Q: The target is HPr, a bacterial phosphocarrier protein. The site is a mostly helical surface with an adjoining strand and a loop near the C-terminus, and the binder is a nanobody.

Target: MRQVRLTLTNAVGLHARPAAVFVQTAARFRSNITVRNLTRGTPPVNAKAILAVLTLGAEHGHEIEIVAEGPDEEEAIATLQALVESRFGEDGG

Starting nanobody: QLQLVESGGGLVQAGGSMRLSCAASRNEILRWMGWHRQAPGKQRELVAKIEGDEISYADSVKGRFTISRDNTKNTVYLQMNSLKVEDTAVYYCAALDEEDLLIYWGQGTQVTVSS

Computed backbone of the complex, before any changes:
């Protein structure tokens, strides 16, 4: 099991195209992957399910926790962390 | 299906130098390219990244490592100087493809710094 806590710095947080890219990325891995909004105190949801991720209400400045458990858990966490840190391919402004 | 092909790596004595390279298998537009590393028992961490004209380094390698990119070959390099035992890790090339916004990884290359 691997986990990481990250702050969302992209403008829309985990909504719209960033949420879609996040879910698409998570879906490439065999591991079970969950995400929760630490700032709002949500329970964890399936990171591979777009409708579930959208319920997190994860906005710019919120902290999220991603947990991966499975045969590719290390790559899954590294990839999702890199995606968040690169602001899902969006410009900052 | 973008592939990142790494070369370099191996064994080096502390204080020594090593250069890693990574070429993209296709001439895709890559938003950023960079290097991450994973030491035994630790999570993979960013070492260096180039995104356009912006260059980022982990604090632990600033002043010792230099990242550069040859856009004509879609190739990224990591020059590692003043190597320390703590730099021992598997080094992974990484890139974000501009078109699909997916992150691609190389297979990793072992760098071992002996005292």
């Amino acid at each position: 099991m691997r986990q990481v806590r990250l702050t969302l710095t992209n403008a829309v947080g985990l909504h719209a195209r960033p949420a879609a890219v996040f879910v698409q990325t998570a879906a490439r891995f065999r591991s079970n992957i969950t995400v929760r909004n630490l700032t709002r105190g949500t329970p964890p949801v399936n990171a591979k399910a777009i409708l579930a991720v959208l319920t997190l209400g994860a906005e710019h400045g919120h902290e999220i926790e991603i947990v991966a458990e499975g045969p590719d858990e290390e790559e899954a966490i590294a990839t999702l962390q890199a995606l968040v840190e690169s602001r899902f391919g969006e410009d900052g402004g | 299906q973008l592939q990142l092909v790494e070369s370099g790596g191996g064994l080096v004595q502390a204080g020594g130098s090593m250069r890693l390279s990574c070429a993209a298998s296709r001439n895709e537009i890559l938003r950023w390219m960079g290097w991450h590393r994973q030491a035994p028992g630790k999570q993979r961490e960013l070492v260096a990244k180039i995104e356009g004209d912006e260059i980022s380094y982990a604090d632990s390698v600033k002043g010792r490592f230099t990242i550069s990119r040859d856009n004509t070959k879609n190739t990224v390099y990591l020059q590692m100087n003043s190597l320390k035992v703590e730099d021992t890790a598997v080094y992974y090339c990484a890139a974000l493809d501009e078109e699909d916004l997916l992150i691609y990884w190389g297979q990793g290359t072992q760098v071992t710094v002996s005292s």

How are substitutions in the nanobody judged?

A: Their effects on binding are read from computed structures of the complex, so neither structures nor outcomes are measured. Each design is made from, and compared with, the best so far, called the incumbent. Numbering is sequential along each chain, without an antibody scheme.

Q: Binder Arg31, in CDR1, hydrogen-bonds to the backbone of target Gly89, and binder Leu102, in CDR3, rests against target Arg28. Which direction does predicted affinity move with R31S and L102N?

A: It stays about where it is, and the incumbent remains. Ser31 has no lasting contact and Asn102 only grazes target Arg28. The pose shifts, however, and binder Glu51 gains a salt bridge to target Arg87, which may offset the losses.

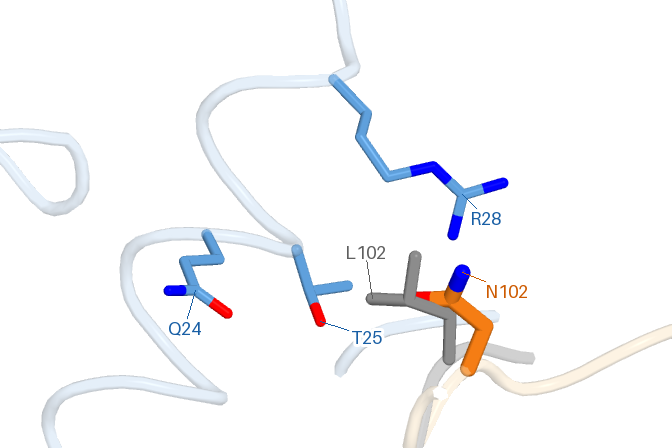
L102N beside target Gln24, Thr25 and Arg28, with the old side chain gray, the new one orange and target residues blue. Dashes in these pictures mark polar contacts in a single prediction; some don't hold up in repeat predictions, and the text doesn't count them.

Q: In CDR3, Leu101 lies against target Val21, and Leu102 against target Arg28. How does binding shift, if at all, with L101E and L102Q?

A: It is predicted to shift sharply downward. The nanobody cannot be placed reliably, so the new contacts are unknown. A charge beside hydrophobic target Val21 is a plausible cause, though either substitution could contribute.

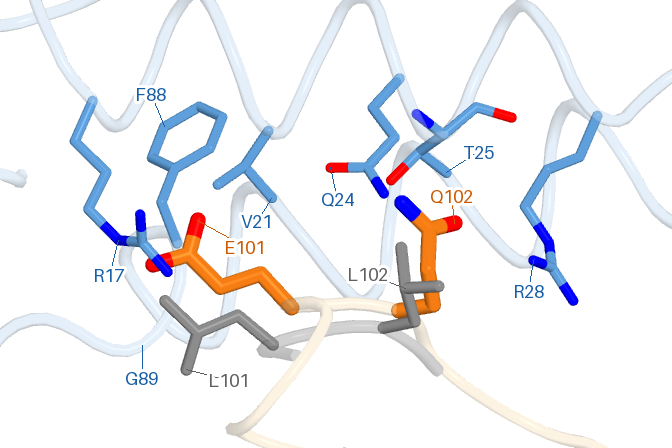
L101E and L102Q laid onto the incumbent's pose, near target Arg17, Val21, Arg28 and Phe88.

Q: Binder Ile29 in CDR1 and Asp100 in CDR3 have no regular partners, while Arg31 holds target Gly89. Would the I29E, R31S and D100T design bind less well than the incumbent?

A: Yes, far less well in the prediction, with no dependable pose. R31S was tolerated earlier, so suspicion falls on the other two or on the combination, but the contacts offer no explanation.

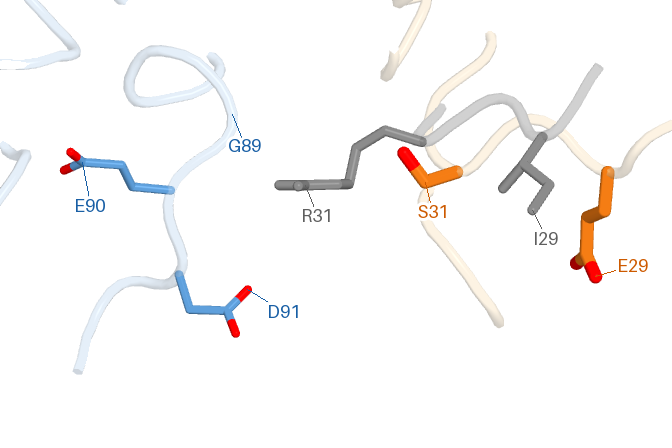
R31S and I29E laid onto the incumbent's pose, near target Gly89, Glu90 and Asp91.

Q: Binder Trp32, in CDR1, sits against target Ser86 at the end of a helix. Is the W32L design a stronger binder?

A: No, it is predicted to be much weaker, and its placement becomes uncertain. Leucine is hydrophobic too, so the size and shape of the indole ring probably matter here.

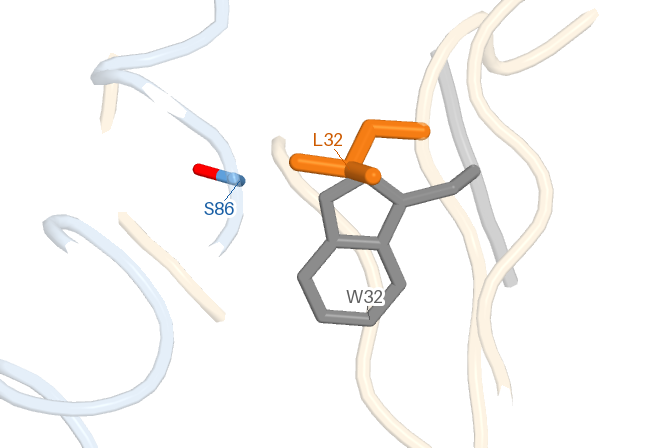
W32L beside target Ser86.

Q: Binder Glu51, in CDR2, makes no consistent contact in the incumbent. Does E51Q do anything to binding at all?

A: Yes, it greatly strengthens predicted binding, and this design becomes the incumbent. Gln51 rests on target Ser86 and hydrogen-bonds to target Arg87 and the backbones of Ser86 and Glu90. Binder Lys49 and Arg44 gain hydrogen bonds to target Glu85 and Glu74 respectively, although binder Arg31 releases target Gly89. The amide likely helps because it can donate hydrogen bonds, as a carboxylate cannot, and brings no negative charge to this acidic stretch.

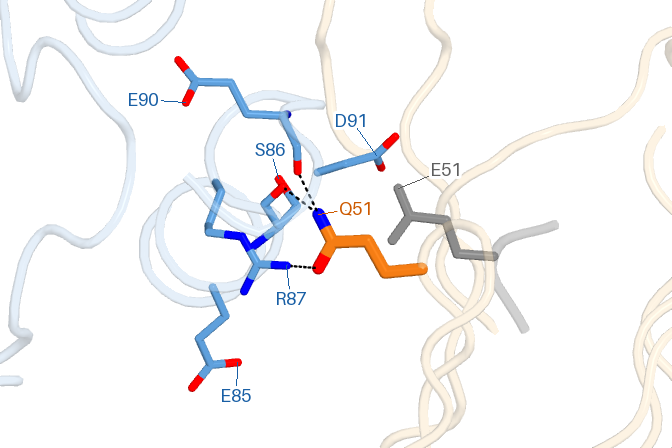
E51Q among target Glu85, Ser86, Arg87, Glu90 and Asp91.

Q: Binder Leu101 now touches target Arg17 and Val21. Does L101Q leave affinity intact?

A: No, predicted affinity drops steeply, and no trustworthy pose emerges. Even an uncharged polar side chain fares badly, which suggests that this patch needs a hydrophobic partner.

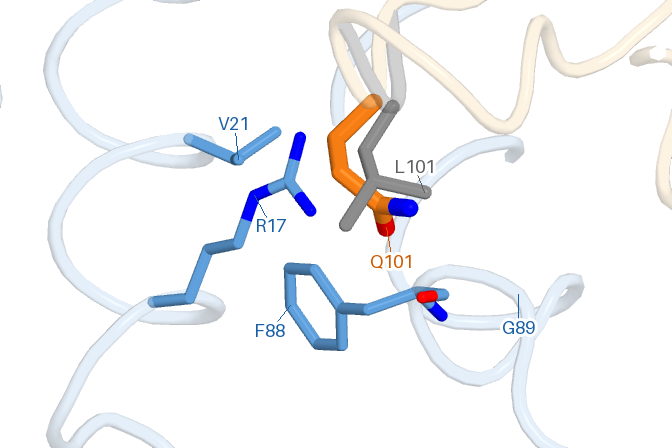
L101Q laid onto the incumbent's pose, near target Arg17, Val21, Phe88 and Gly89.

Q: Binder Asp100 just brushes target Arg17 and Val21. Which way does affinity move with D100E?

A: Predicted affinity stays put, so the incumbent keeps Asp100. Glu100 still only skims target Arg17. Lengthening an acidic side chain at the rim apparently changes little.

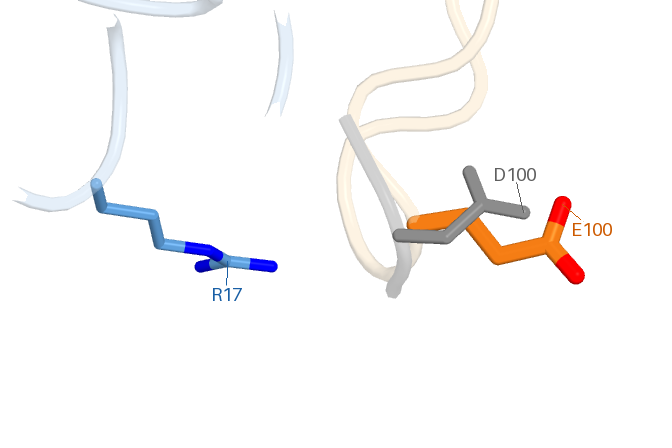
D100E beside target Arg17.

Q: In CDR3, Leu96 lightly touches target Leu83, Ser86, Phe88 and Gly89, while binder Tyr104 has no stable contact. How does binding shift with L96N and Y104L?

A: Far downward, by the prediction. Asn96 grazes only target Ser86 and Gly89, Leu104 finds no partner, and the framework loses some of its hold on target Glu74. Leu96 may cover hydrophobic surface or support CDR3, but the two substitutions cannot be separated here.

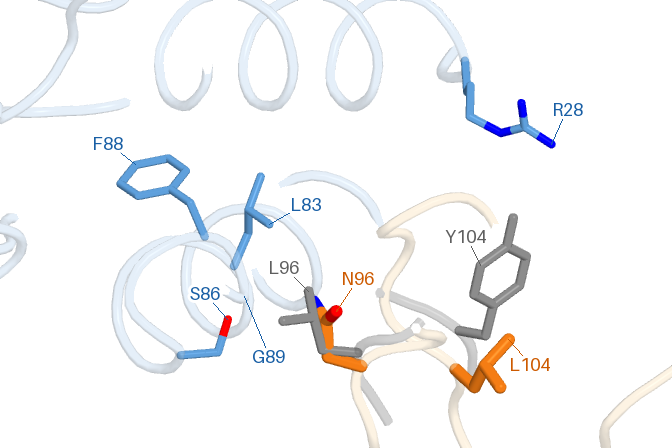
L96N and Y104L with target Arg28, Leu83, Ser86, Phe88 and Gly89.

Q: Binder Leu102 meets target Gln24 and Arg28, and its neighbour Ile103 nestles among target Thr79, Ala82 and Leu83. Would the L102I and I103V design bind less well than the incumbent?

A: No, it is expected to bind about as well, and is not carried forward. Ile102 keeps target Arg28, and Val103 keeps the same helical patch. Both remain aliphatic, which seems sufficient.

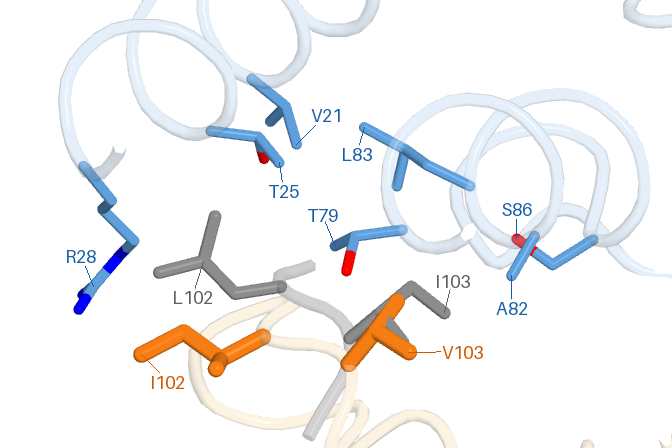
I103V and L102I with target Arg28, Thr79, Ala82 and Leu83.

Q: Binder Ile103 occupies that patch, Leu96 lies at its edge, and Glu99 brushes target Arg17. Is the design with L96I, E99S and I103N a stronger binder?

A: No, it is modelled as far weaker, without a reliable pose. Placing polar asparagine against target Ala82 and Leu83 is the likeliest cost, although the other substitutions may share the blame.

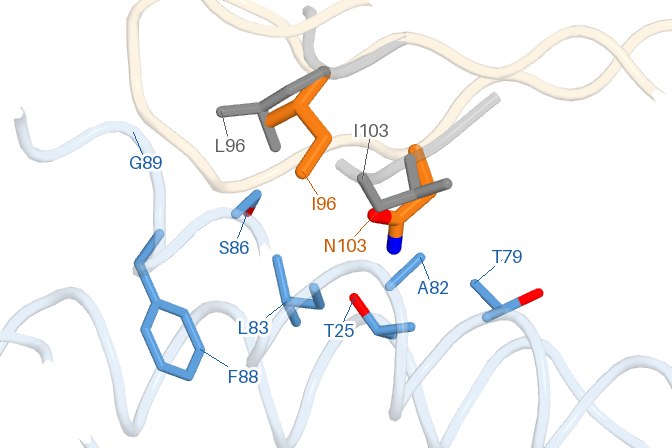
I103N and L96I laid onto the incumbent's pose, near target Thr79, Ala82, Leu83 and Phe88.

Q: Binder Leu101 contacts target Arg17 and Val21, and binder Tyr104 has no partner. Do L101F and Y104T do anything to binding?

A: Not really; the pair is predicted to be neutral, and the incumbent stands. Phe101 keeps those contacts and reaches target Gly89, Thr104 stays unengaged, and some framework contact with target Glu74 is lost. Position 101 appears to accept a larger hydrophobic group, and Tyr104 looks replaceable.

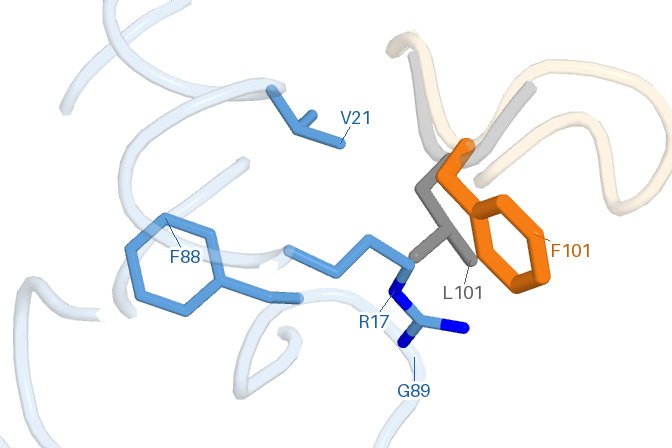
L101F with target Arg17, Val21, Phe88 and Gly89.

Q: Binder Leu101 still covers target Arg17 and Val21, and binder Leu102 target Gln24 and Arg28. Do L101M and L102I leave affinity unchanged?

A: No, predicted affinity increases, and both join E51Q in the incumbent. Met101 lies against target Val21 and Phe88, and Ile102 against target Arg28. Flexible methionine may fit better between helix and loop. L102I was neutral alongside I103V, which hints at Met101 without isolating it.

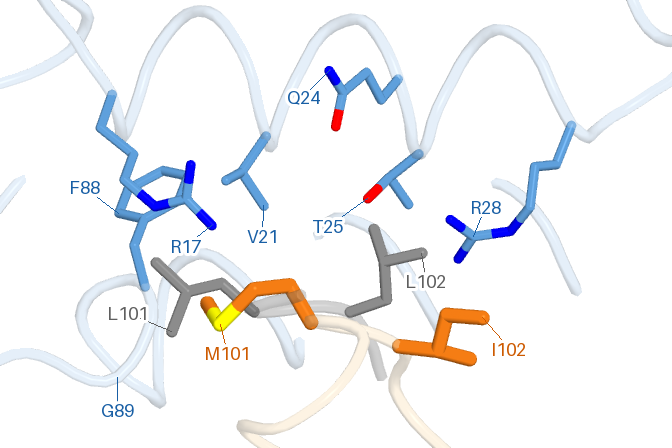
L101M and L102I with target Arg17, Val21, Arg28 and Phe88.

Q: Binder Arg31 now forms a salt bridge with target Asp91. In CDR3, Asp97 has no steady partner and Glu98 grazes target Gly89. Which direction does affinity move with R31S, D97L and E98R?

A: Upward in the prediction, and all three enter the incumbent. Ser31 hydrogen-bonds to the backbone of target Gly89, and binder Trp32 gains a hydrogen bond to target Ser86, while contacts with target Glu85 and the bond from binder Gln51 to target Arg87 fade. Leu97 and Arg98 make no lasting contact. Less negative charge near the acidic target loop may help, but no single substitution can take the credit.

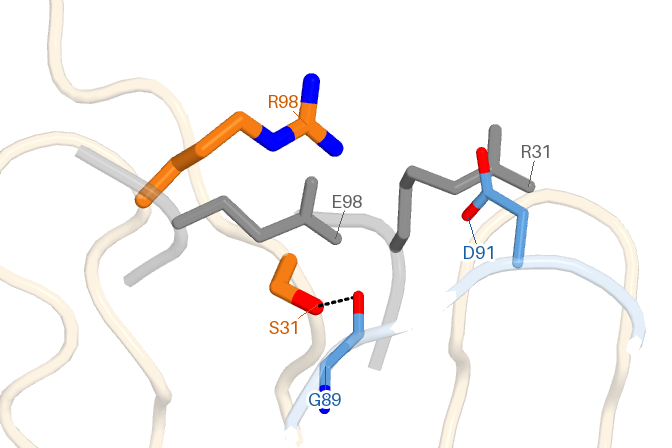
R31S and E98R with target Gly89 and Asp91.

Q: Binder Met33, in CDR1, does not engage the target, and Leu96 skims target Phe88 and Gly89. How does binding shift with M33S and L96R?

A: Computed binding shifts far downward. Ser33 has no partner and Arg96 only brushes target Ser86 and Gly89, while binder Ser31, Trp32 and Gln51 each lose a hydrogen bond. The replaced hydrophobic residues may hold the binding loops in shape.

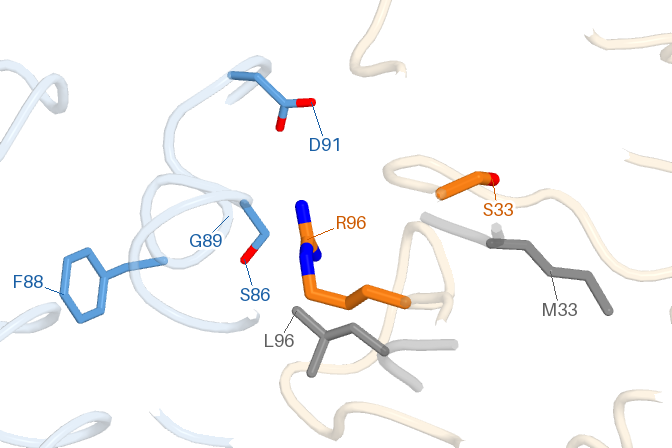
L96R and M33S with target Ser86, Phe88, Gly89 and Asp91.

Q: In CDR2, Lys49 grazes target Glu85 and Ser86, and Gln51 bonds to the target backbone at Ser86 and Glu90. Binder Ile102 touches target Arg28. Would the K49N, Q51H and I102W design bind less well?

A: Yes, it is predicted to bind much less well. Asn49 loses touch, though His51 hydrogen-bonds to target Arg87 and Glu90, and Trp102 keeps target Arg28. Hydrogen bonds from binder Ser31, Trp32 and Gln38 disappear, so the bulkier rings may make local contacts at the expense of the wider fit.

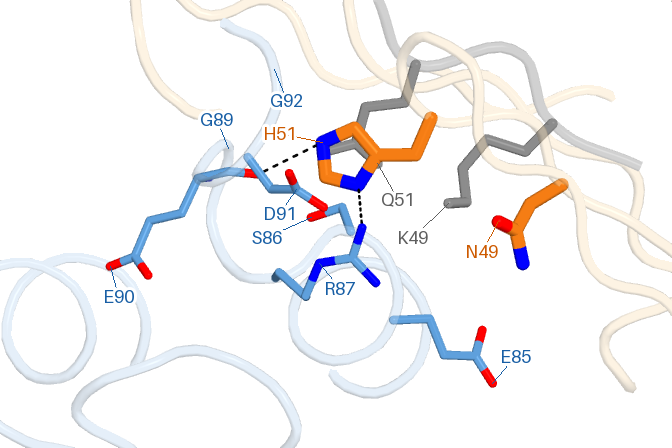
Q51H and K49N with target Glu85, Ser86, Arg87 and Glu90.

Q: Binder Ile29 still has no regular contact. Does I29E alone do anything to binding?

A: Not really; it is neutral in the prediction and is not kept. Glu29 finds no partner either, and binder Gln43 slips off target Arg2. The position probably lies outside the interface.

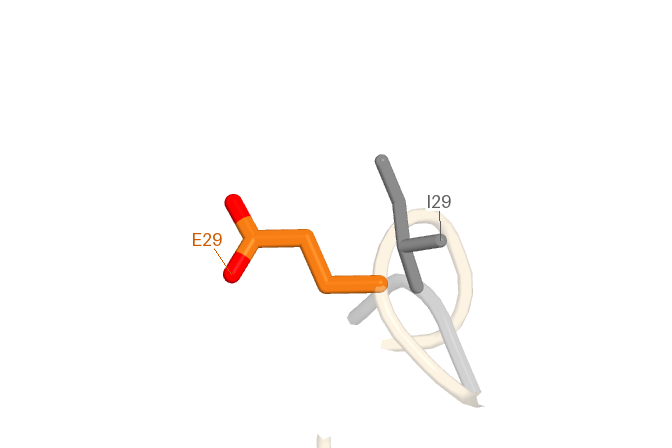
I29E, with no target residue near enough to be drawn.

Q: Binder Trp32 touches target Ala82 and Ser86, and binder Gln51 holds the target backbone at Ser86 and Glu90. Is the W32L and Q51S design a stronger binder?

A: No, it is predicted to be far weaker. Leu32 loses contact and Ser51 only grazes target Asp91. Binder Arg98 takes over from Ser31 at target Gly89, evidently without compensating. Both new side chains seem too short, consistent with the earlier result for W32L alone.

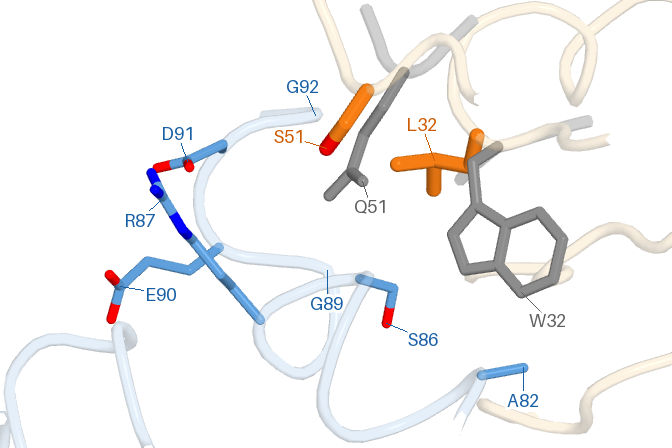
Q51S and W32L with target Ala82, Ser86, Glu90 and Asp91.

Q: Binder Ser31 bonds to target Gly89 and binder Gln51 to target Ser86 and Glu90, while binder Ile102 leans on target Arg28. Do S31N, Q51L and I102S leave affinity intact?

A: No, predicted affinity drops. Asn31 merely brushes target Glu90 and Asp91, Leu51 rests on target Arg87, and Ser102 hydrogen-bonds to target Arg28. Losing the bonds to the target backbone probably matters, and a leucine side chain cannot replace them, though the three effects are entangled.

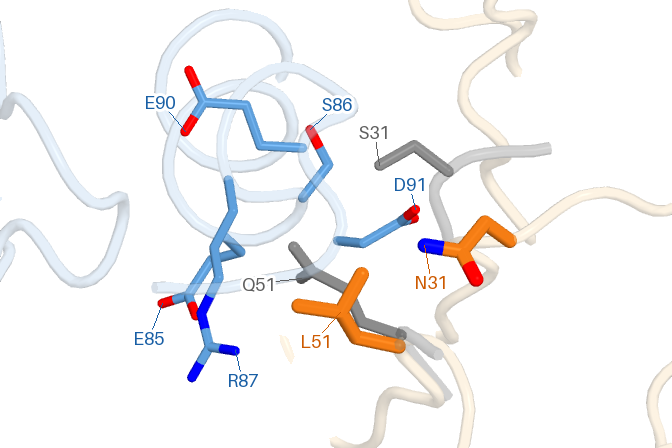
Q51L and S31N, with the old binder laid onto the new pose, near target Ser86, Arg87, Glu90 and Asp91.

Q: Which design is best overall?

A: The incumbent carrying R31S, E51Q, D97L, E98R, L101M and L102I. It is predicted to bind far better than the starting nanobody, and its interface is modelled with confidence.

Final nanobody: QLQLVESGGGLVQAGGSMRLSCAASRNEILSWMGWHRQAPGKQRELVAKIQGDEISYADSVKGRFTISRDNTKNTVYLQMNSLKVEDTAVYYCAALLREDMIIYWGQGTQVTVSS

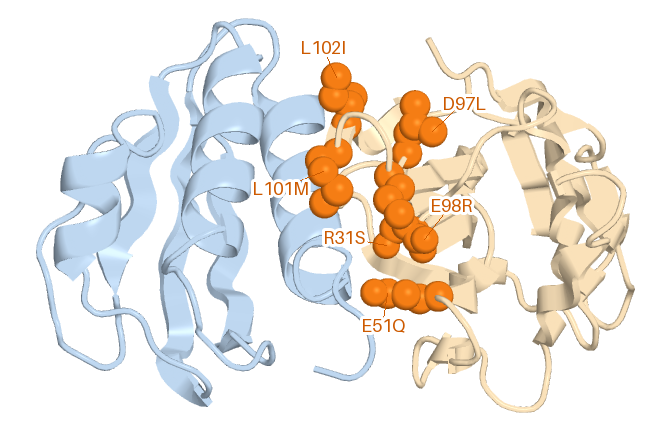
The whole final complex, with the target pale blue, the binder pale orange and side chains that differ from the start as orange spheres.

Q: What does this target want from a binder?

A: Around target Ser86 and the loop after it, the predictions favor hydrogen-bond donors. Neutral Gln51 is the binder's clearest gain, supported by the large ring of Trp32. Binder Ser31 also reaches the target backbone, and binder Glu54 forms a salt bridge with target Arg87.

On the helices they favor hydrophobic side chains: methionine, leucine or phenylalanine at binder position 101 against target Val21, and isoleucine or valine at 103 against target Thr79, Ala82 and Leu83. Binder position 102 seems more tolerant. In the framework, Trp105, Arg44 and Gln38 line a target helix and Gln43 meets the strand, though no substitution tests them.

The predictions argue against polar residues at binder position 101, shrinking Trp32, or an acid at 51. On the less certain evidence of combined substitutions, they also discourage a polar residue at 103, other replacements for Gln51, and disturbing Leu96 or Met33.